# Fitting a minibinder to a Nudix hydrolase domain

The binder covers a surface where strands meet the start of a helix on its target, a Nudix hydrolase domain-containing protein from Halobacteria. Aromatic and aliphatic side chains form a nonpolar patch, bordered by charged residues and an exposed strand edge.

Target sequence: MTEFESVAAKVDSHAAVGITNDDGEVLLMNDGSHGWTLIAFPVDPTEDWTAVTRQEAESLLDVTVVLERIETVRRIDFHPESDNDQRFSIYHVIFNASIEGDVVVAESETTTDEDLTLKWFDSVPDNQEDEVADDIERFLEA

Starting binder, 68 residues: LPEKLMNKIVKKIIEIYKKKGINGPISINLEMVKEGIVLFTIENLKTGEKESFILPYEEVIKKLEKLL

Predicted complex (target, then binder):
């Protein structure tokens, strides 16, 4: 298996949610390996994108989540170098969402057994890839 | 915005992307301005160009087909 094929087999379409508070902060997650990102979940493109995303977000945050609007839809293509245009596509969908209730955030503890933490940010975290940073920044401009 | 409408819009965009080879990225905002009527905004995220329309929410899919 080539390195390209290995990456392709591990990359799934994703949906993400941008959640902000009244102080203009955005809620990000950190699983210990990838830095701070929007809350995101893998989604099979044939599924109900909104139902899956809402259910996964509610499960993670332990509050009611309401998807409000579609913020971004993009296609990301992967292809080998110069080889018959063998490529595949994934889709990345970002929703703007609101919550009903309070989310437990990172200062001290999480409510899960995973090493996942949640935190409100008033700025884009350092050392993010440009695309990730852009996605986060859109929620801070509101 | 009704969740089922958002799912329909997402799936329609993906269908169009597959059919036409359009890579996006695009942003879509739908805000209810009165009962049954939405402000539909579409933005090309590479260029920053935006277009907005006020229309019945059941016409959003047809409008999207014409725009993409």

The binder's first helix lies across target W49, I70, V73, Y91, V93 and F95, and its first strand runs beside target R69 to R74. All structures and binding effects here are computed predictions, not experimental findings. Each round makes replacements in the running best, beginning with the starting binder.

## Round 1: V10F

Binder V10, on the first helix, nestles among target W49, I70, V93 and F95. Does V10F improve, impair or maintain binding?

It likely impairs binding severely, and no reliable bound arrangement emerges. The phenyl ring is probably too bulky for the space valine fills.

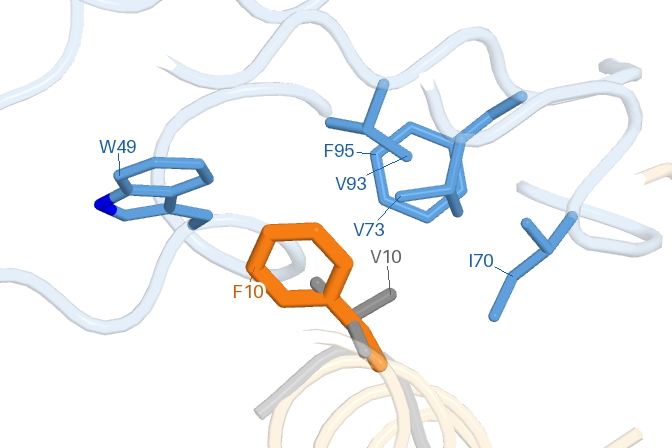
V10F near target W49, I70, V73, V93 and F95, with the old side chain gray, the new one orange and target residues blue. Throughout, dashed lines are the polar contacts of just the one model drawn; the text counts only contacts that most of the models share.

## Round 2: K18D and K46I

Binder K18 rests against target Y91, while loop residue K46 has no lasting target contact. Is K18D with K46I predicted to improve on the running best?

No, they are roughly equal, and neither replacement is kept. D18 only grazes target R75 and Y91, suggesting that the lysine's contact contributes little.

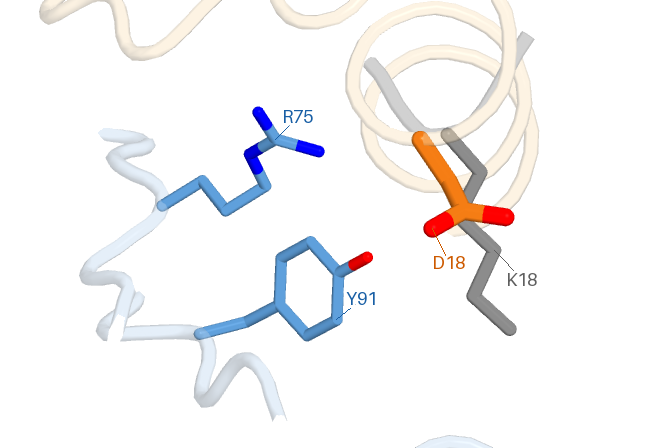
K18D beside target R75 and Y91.

## Round 3: K18D and L39N

Binder K18, against target Y91, is now replaced along with L39, which lies off the interface on the second strand. Does K18D with L39N weaken or strengthen the association?

It is predicted to do neither, so the starting binder stays. D18 scarcely reaches target Y91, and the lysine again looks dispensable.

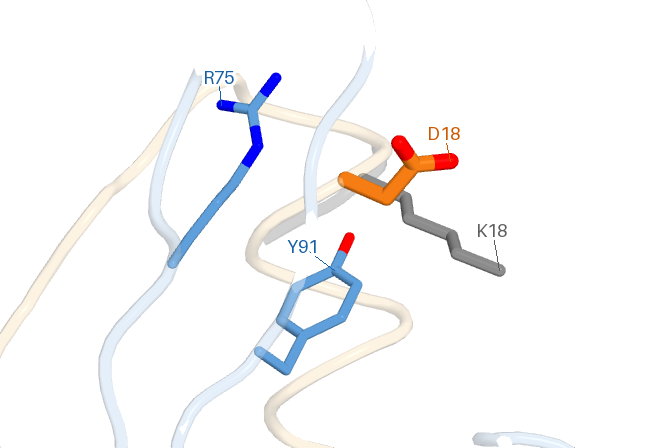
K18D with target R75 and Y91.

## Round 4: I13V

Binder I13 leans from the helix onto target V73. Is I13V worse at binding than the running best?

No, the predictions are comparable, and I13 stays. The smaller valine still meets target V73, which probably explains the tolerance.

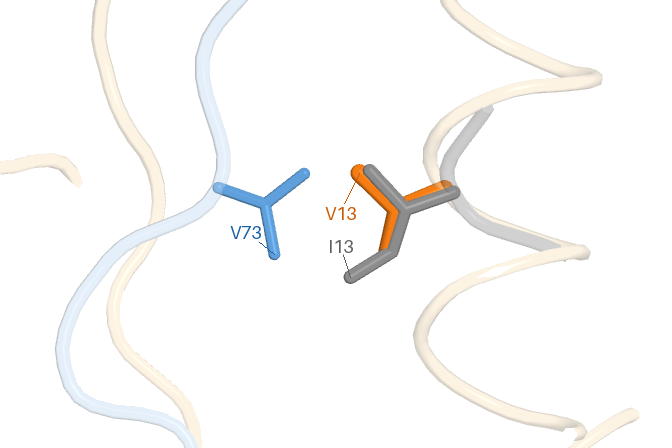
I13V next to target V73.

## Round 5: P25N

Binder P25, in the loop before the first strand, lies against target R74. Would you keep P25N or drop it?

Either way, predicted binding hardly shifts, and P25 remains. N25 still touches target R74, while binder N23 gains a hydrogen bond to target D77. The proline ring appears unnecessary for the R74 contact.

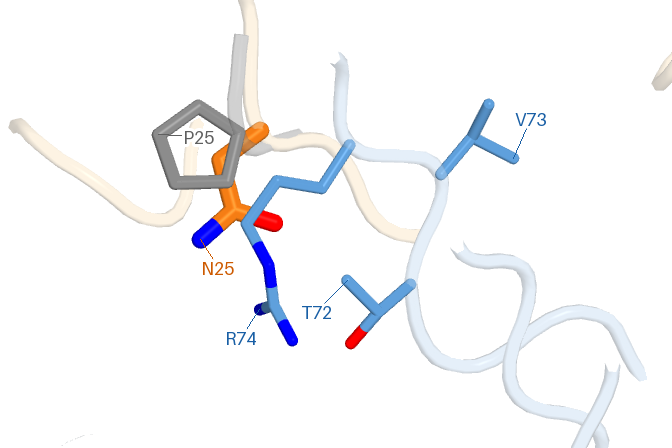
P25N near target T72, V73 and R74.

## Round 6: P2I and I26V

Binder P2 begins the helix without a steady target contact, and I26 pairs its backbone with that of target V73. If built, would the P2I, I26V variant beat the running best?

Most likely, yes, and both replacements carry forward. I2 stays off the interface and V26 preserves the pairing. New hydrogen bonds link binder N23 to target D77 and the R75 backbone, and binder S27 to the target I70 backbone. The strand may sit better, though neither replacement can be credited alone.

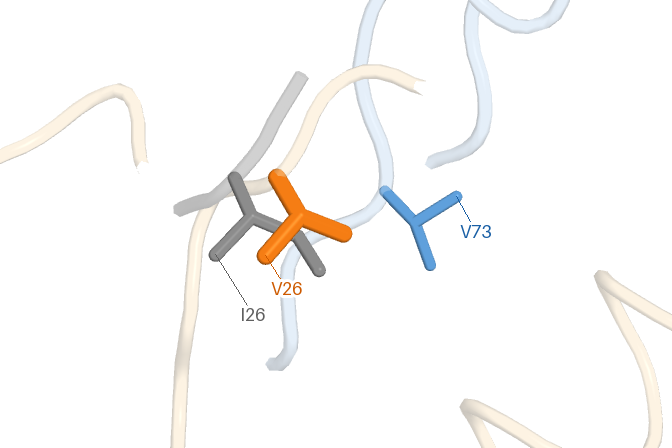
I26V beside target V73.

## Round 7: V10W

Binder V10 still sits among target W49, I70, V93 and F95. Would you expect V10W to improve, impair or maintain binding?

It likely impairs binding greatly and is discarded. The binder cannot be placed with confidence. Like phenylalanine, tryptophan presumably overfills the pocket.

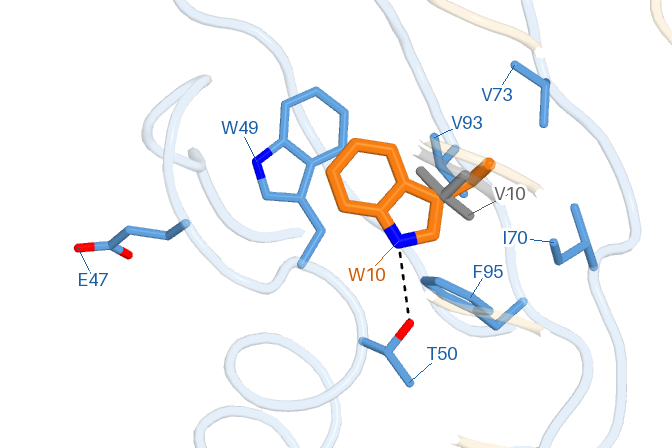
V10W among target W49, I70, V73, V93 and F95.

## Round 8: V10I

Binder V10 fills the same nonpolar pocket beside target W49. Is V10I predicted to be an improvement on the running best?

No, it is about equal, so valine stays. I10 reaches the same target residues, while binder M6 loses touch with target E68 and F95. The pocket seems to have room for an extra carbon.

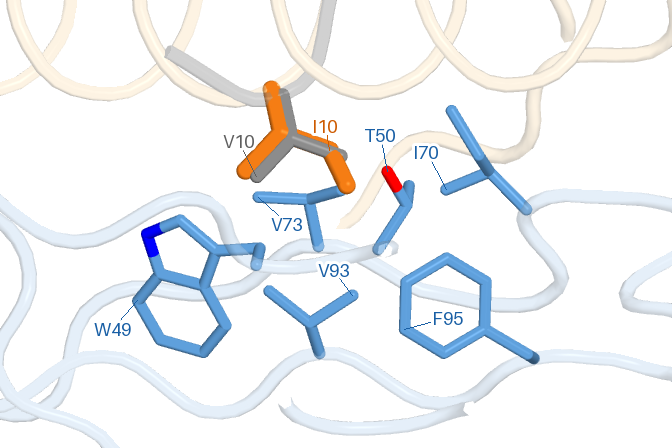
V10I among target W49, I70, V73, V93 and F95.

## Round 9: I14Y and S27Y

Binder I14 touches target W49 and Y91, while S27 hydrogen-bonds to target R69 and the backbone of I70 and E71. Does I14Y with S27Y weaken or strengthen the association?

It sharply weakens the predicted association and is dropped. Y14 trades target W49 for P45, Y27 finds no steady partner, and binder Y17 and N23 lose hydrogen bonds to the target strand. Either ring could be disturbing the fit.

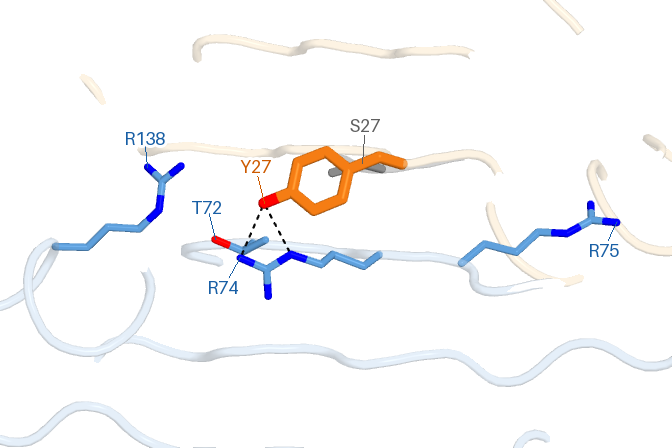
S27Y near target T72, R74, R75 and R138, with the old binder laid onto the new pose.

## Round 10: V26I and S27E

Binder V26 pairs with target V73, and S27 hydrogen-bonds to target R69, I70 and E71. Is V26I with S27E worse at binding than the running best?

Yes, it is predicted to be far worse. E27 forms a salt bridge with target R138 but loses serine's bonds and approaches the like-charged target E71. I26 loses the backbone pairing. Since isoleucine supported that pairing in the starting binder, glutamate is the likelier cause.

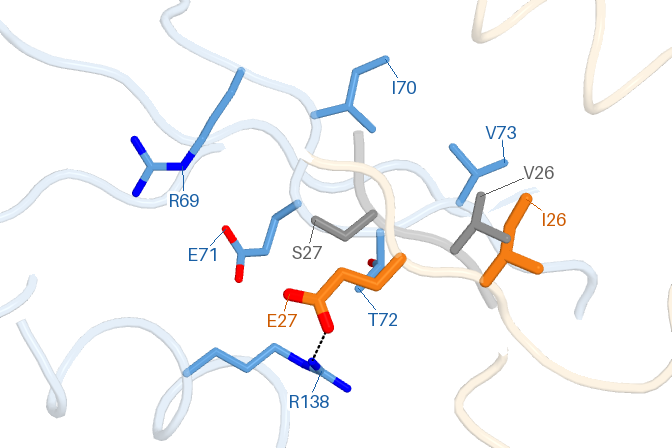
S27E and V26I beside target R69 to V73 and R138.

## Round 11: N7K and I13M

Binder N7 hydrogen-bonds to target D48 and the W49 backbone, and I13 touches target V73. Would you keep N7K with I13M or drop it?

Drop it, as predicted binding suffers badly. M13 still meets V73. K7 forms a salt bridge with D48 but loses the backbone bond, and binder E3 separates from target T50. Lysine cannot accept a hydrogen bond as asparagine can, which may matter at the start of a target helix, although I13M could also contribute.

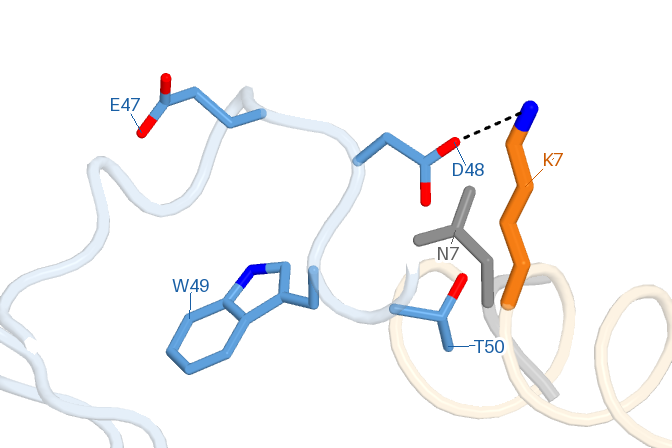
N7K near target E47, D48, W49 and T50.

## Round 12: V10I and G24T

Binder V10 occupies the nonpolar pocket, while loop residue G24 just brushes target V73. If built, would the V10I, G24T variant beat the running best?

Most likely, yes, and it becomes the running best. Both positions keep much the same contacts, and binder K18 settles against target Y91. Because V10I alone was neutral, G24T appears to help, by itself or together with I10. Threonine may restrain the loop more than glycine does.

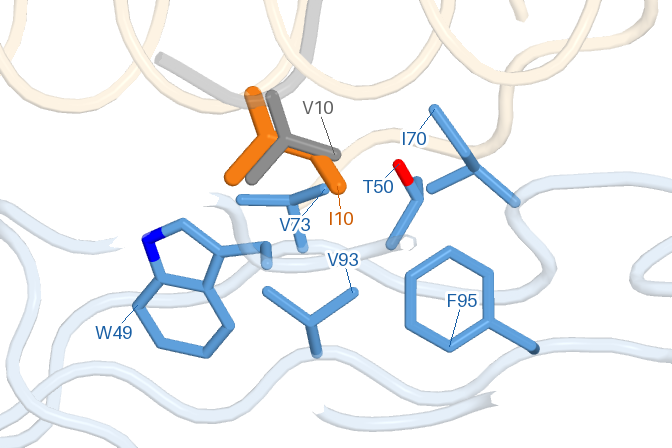
V10I with target W49, I70, V73, V93 and F95.

## Round 13: I10W and I14R

Binder I10 fills the pocket, and I14, a helical turn away, covers target W49 and Y91. Does I10W with I14R improve, impair or maintain binding?

It likely impairs binding severely, and both isoleucines stay. No dependable complex is predicted. Tryptophan at position 10 had this effect alone, so the arginine's role is unclear.

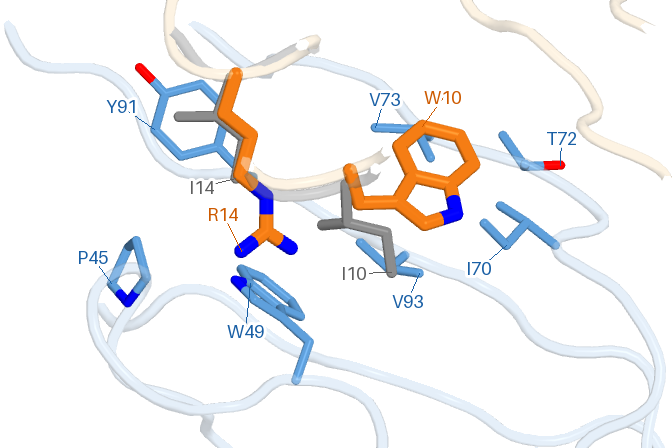
I10W and I14R near target W49, I70, Y91 and V93, with the variant laid onto the earlier design's pose.

## Round 14: E3A and K11P

Binder E3 touches target T50 and forms a salt bridge with R54. Binder K11 lies along target W49 and hydrogen-bonds to the T46 and E47 backbone. Is E3A with K11P predicted to be an improvement?

No, it is a step backward. Neither new residue holds a target contact, and binder N7 loses its bond to the target W49 backbone. Lost polar contacts could explain this, as could proline distorting the helix.

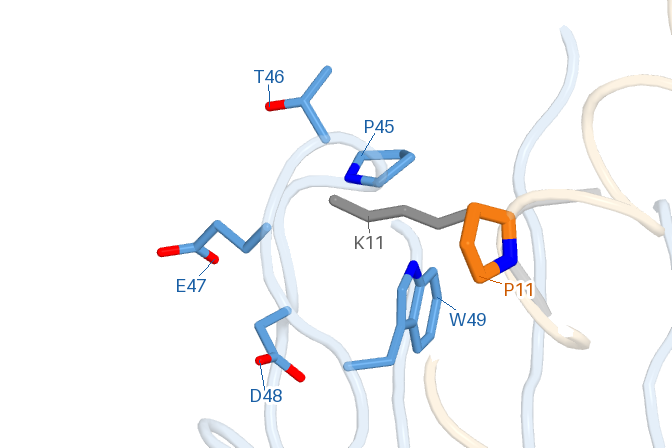
K11P beside target P45 to W49.

## Round 15: Y17N and N29Y

Binder Y17 lies against target R74, R75 and Y91 and hydrogen-bonds to the V73 backbone. Binder N29, on the first strand, touches target R69. Does Y17N with N29Y weaken or strengthen the association?

It weakens the modelled association and is dropped. Y29 still touches R69, but N17 retains only the bond from its own backbone to R75. Asparagine is probably too short to stand in for tyrosine, though the replacements are not tested separately.

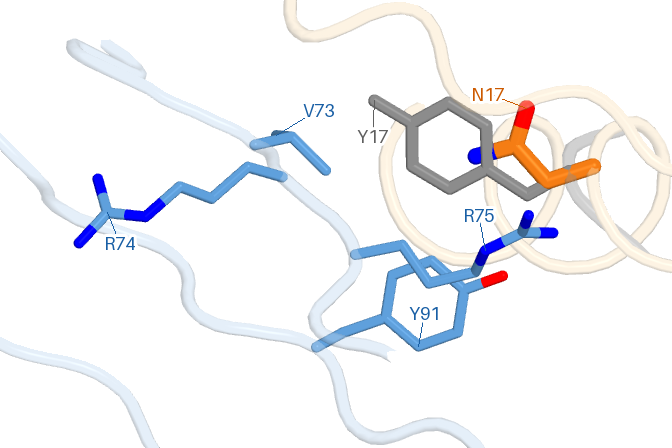
Y17N near target V73, R74, R75 and Y91.

## Round 16: L1S

Binder L1, just before the helix, has no lasting contact with the target. Is L1S worse at binding than the running best?

No, it is predicted to be better, and it carries forward. S1 also stays off the target, so the contacts do not explain the gain.

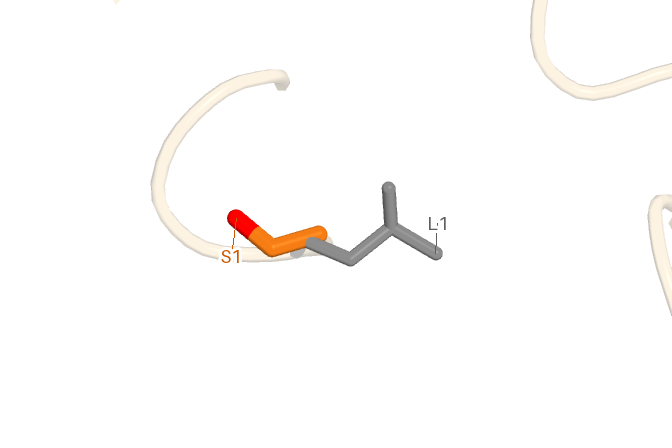
L1S, with no target residue close enough to be drawn.

## Round 17: I14T and P25W

Binder I14 touches target W49 and Y91, and P25 rests on target R74. Would you keep I14T with P25W or drop it?

Drop it, since predicted binding falls steeply. W25 still meets R74, but T14 no longer reaches W49, and binder K18 leaves Y91. The smaller, more polar threonine may cover the patch poorly, although tryptophan's bulk could share the blame.

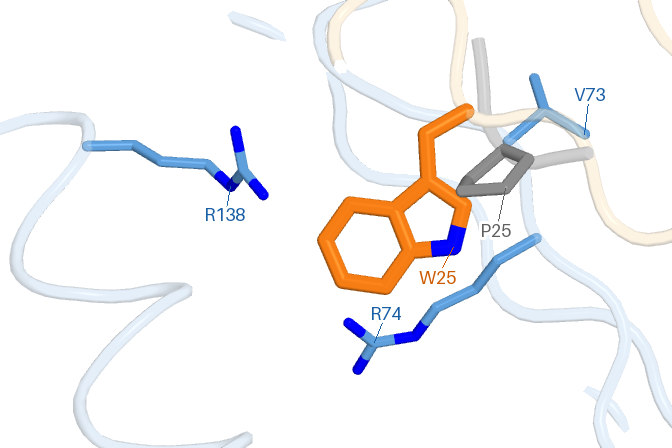
P25W near target V73, R74 and R138.

## Round 18: Y17M and I28E

Binder Y17 spans target R74, R75 and Y91 and bonds to the V73 backbone. Binder I28 meets target I70 through both side chain and backbone. If built, would the Y17M, I28E variant beat the running best?

Probably not, as it is expected to fall far short. M17 touches V73 and Y91 but lacks tyrosine's hydrogen-bonding hydroxyl. E28 keeps the I70 contacts but puts a charge against a nonpolar side chain. Either change could be costly.

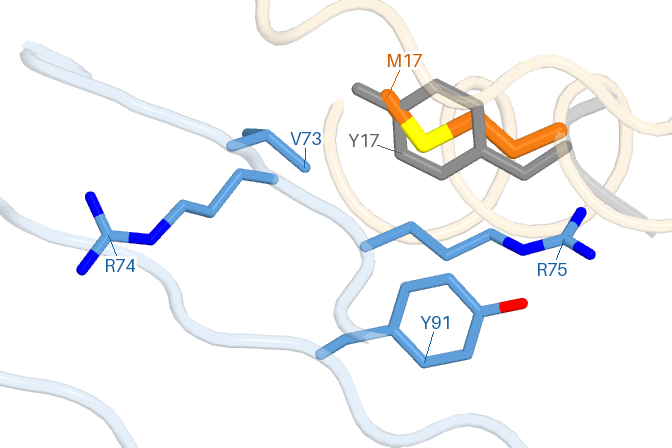
Y17M near target V73, R74, R75 and Y91.

## The resulting design

The overall best comes from round 16 and carries L1S, P2I, V10I, G24T and I26V. It is predicted to bind far better than the starting binder, with a confidently modelled interface.

Final sequence: SIEKLMNKIIKKIIEIYKKKGINTPVSINLEMVKEGIVLFTIENLKTGEKESFILPYEEVIKKLEKLL

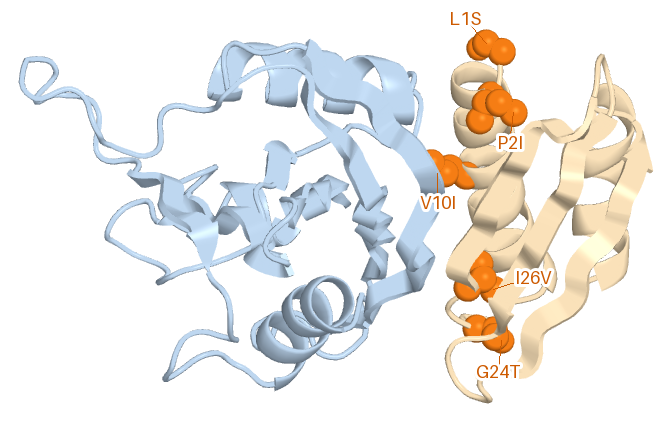
The final complex, with the target pale blue, the binder pale orange and side chains that differ from the start as orange spheres.

## What this target wants from a binder

On the binder's helix, the predictions favor valine or isoleucine at position 10, facing target W49, I70, V93 and F95, and strongly disfavor aromatic rings there. Position 13 accepts isoleucine or valine. Evidence from paired replacements is less certain, but supports nonpolar I14 against target W49 and Y91, and Y17 for its ring and hydroxyl. It also supports acidic E3 opposite target R54, with N7 and K11 hydrogen-bonding to the target backbone, and argues against proline in mid-helix.

Along the binder's strand, the predictions favor backbone pairing from positions 26 and 28 to target V73 and I70, a small hydrogen-bonding serine at 27 and a nonpolar side chain at 28. Variants with tyrosine or glutamate at 27, or glutamate at 28, fare poorly, as do those that trade bonds to the target backbone for a salt bridge.

Binder positions 18 and 25 tolerate aspartate and asparagine, respectively. Overall, the predictions favor preserving the central contacts while adjusting the binder's N-terminus and the stretch where its loop enters the first strand.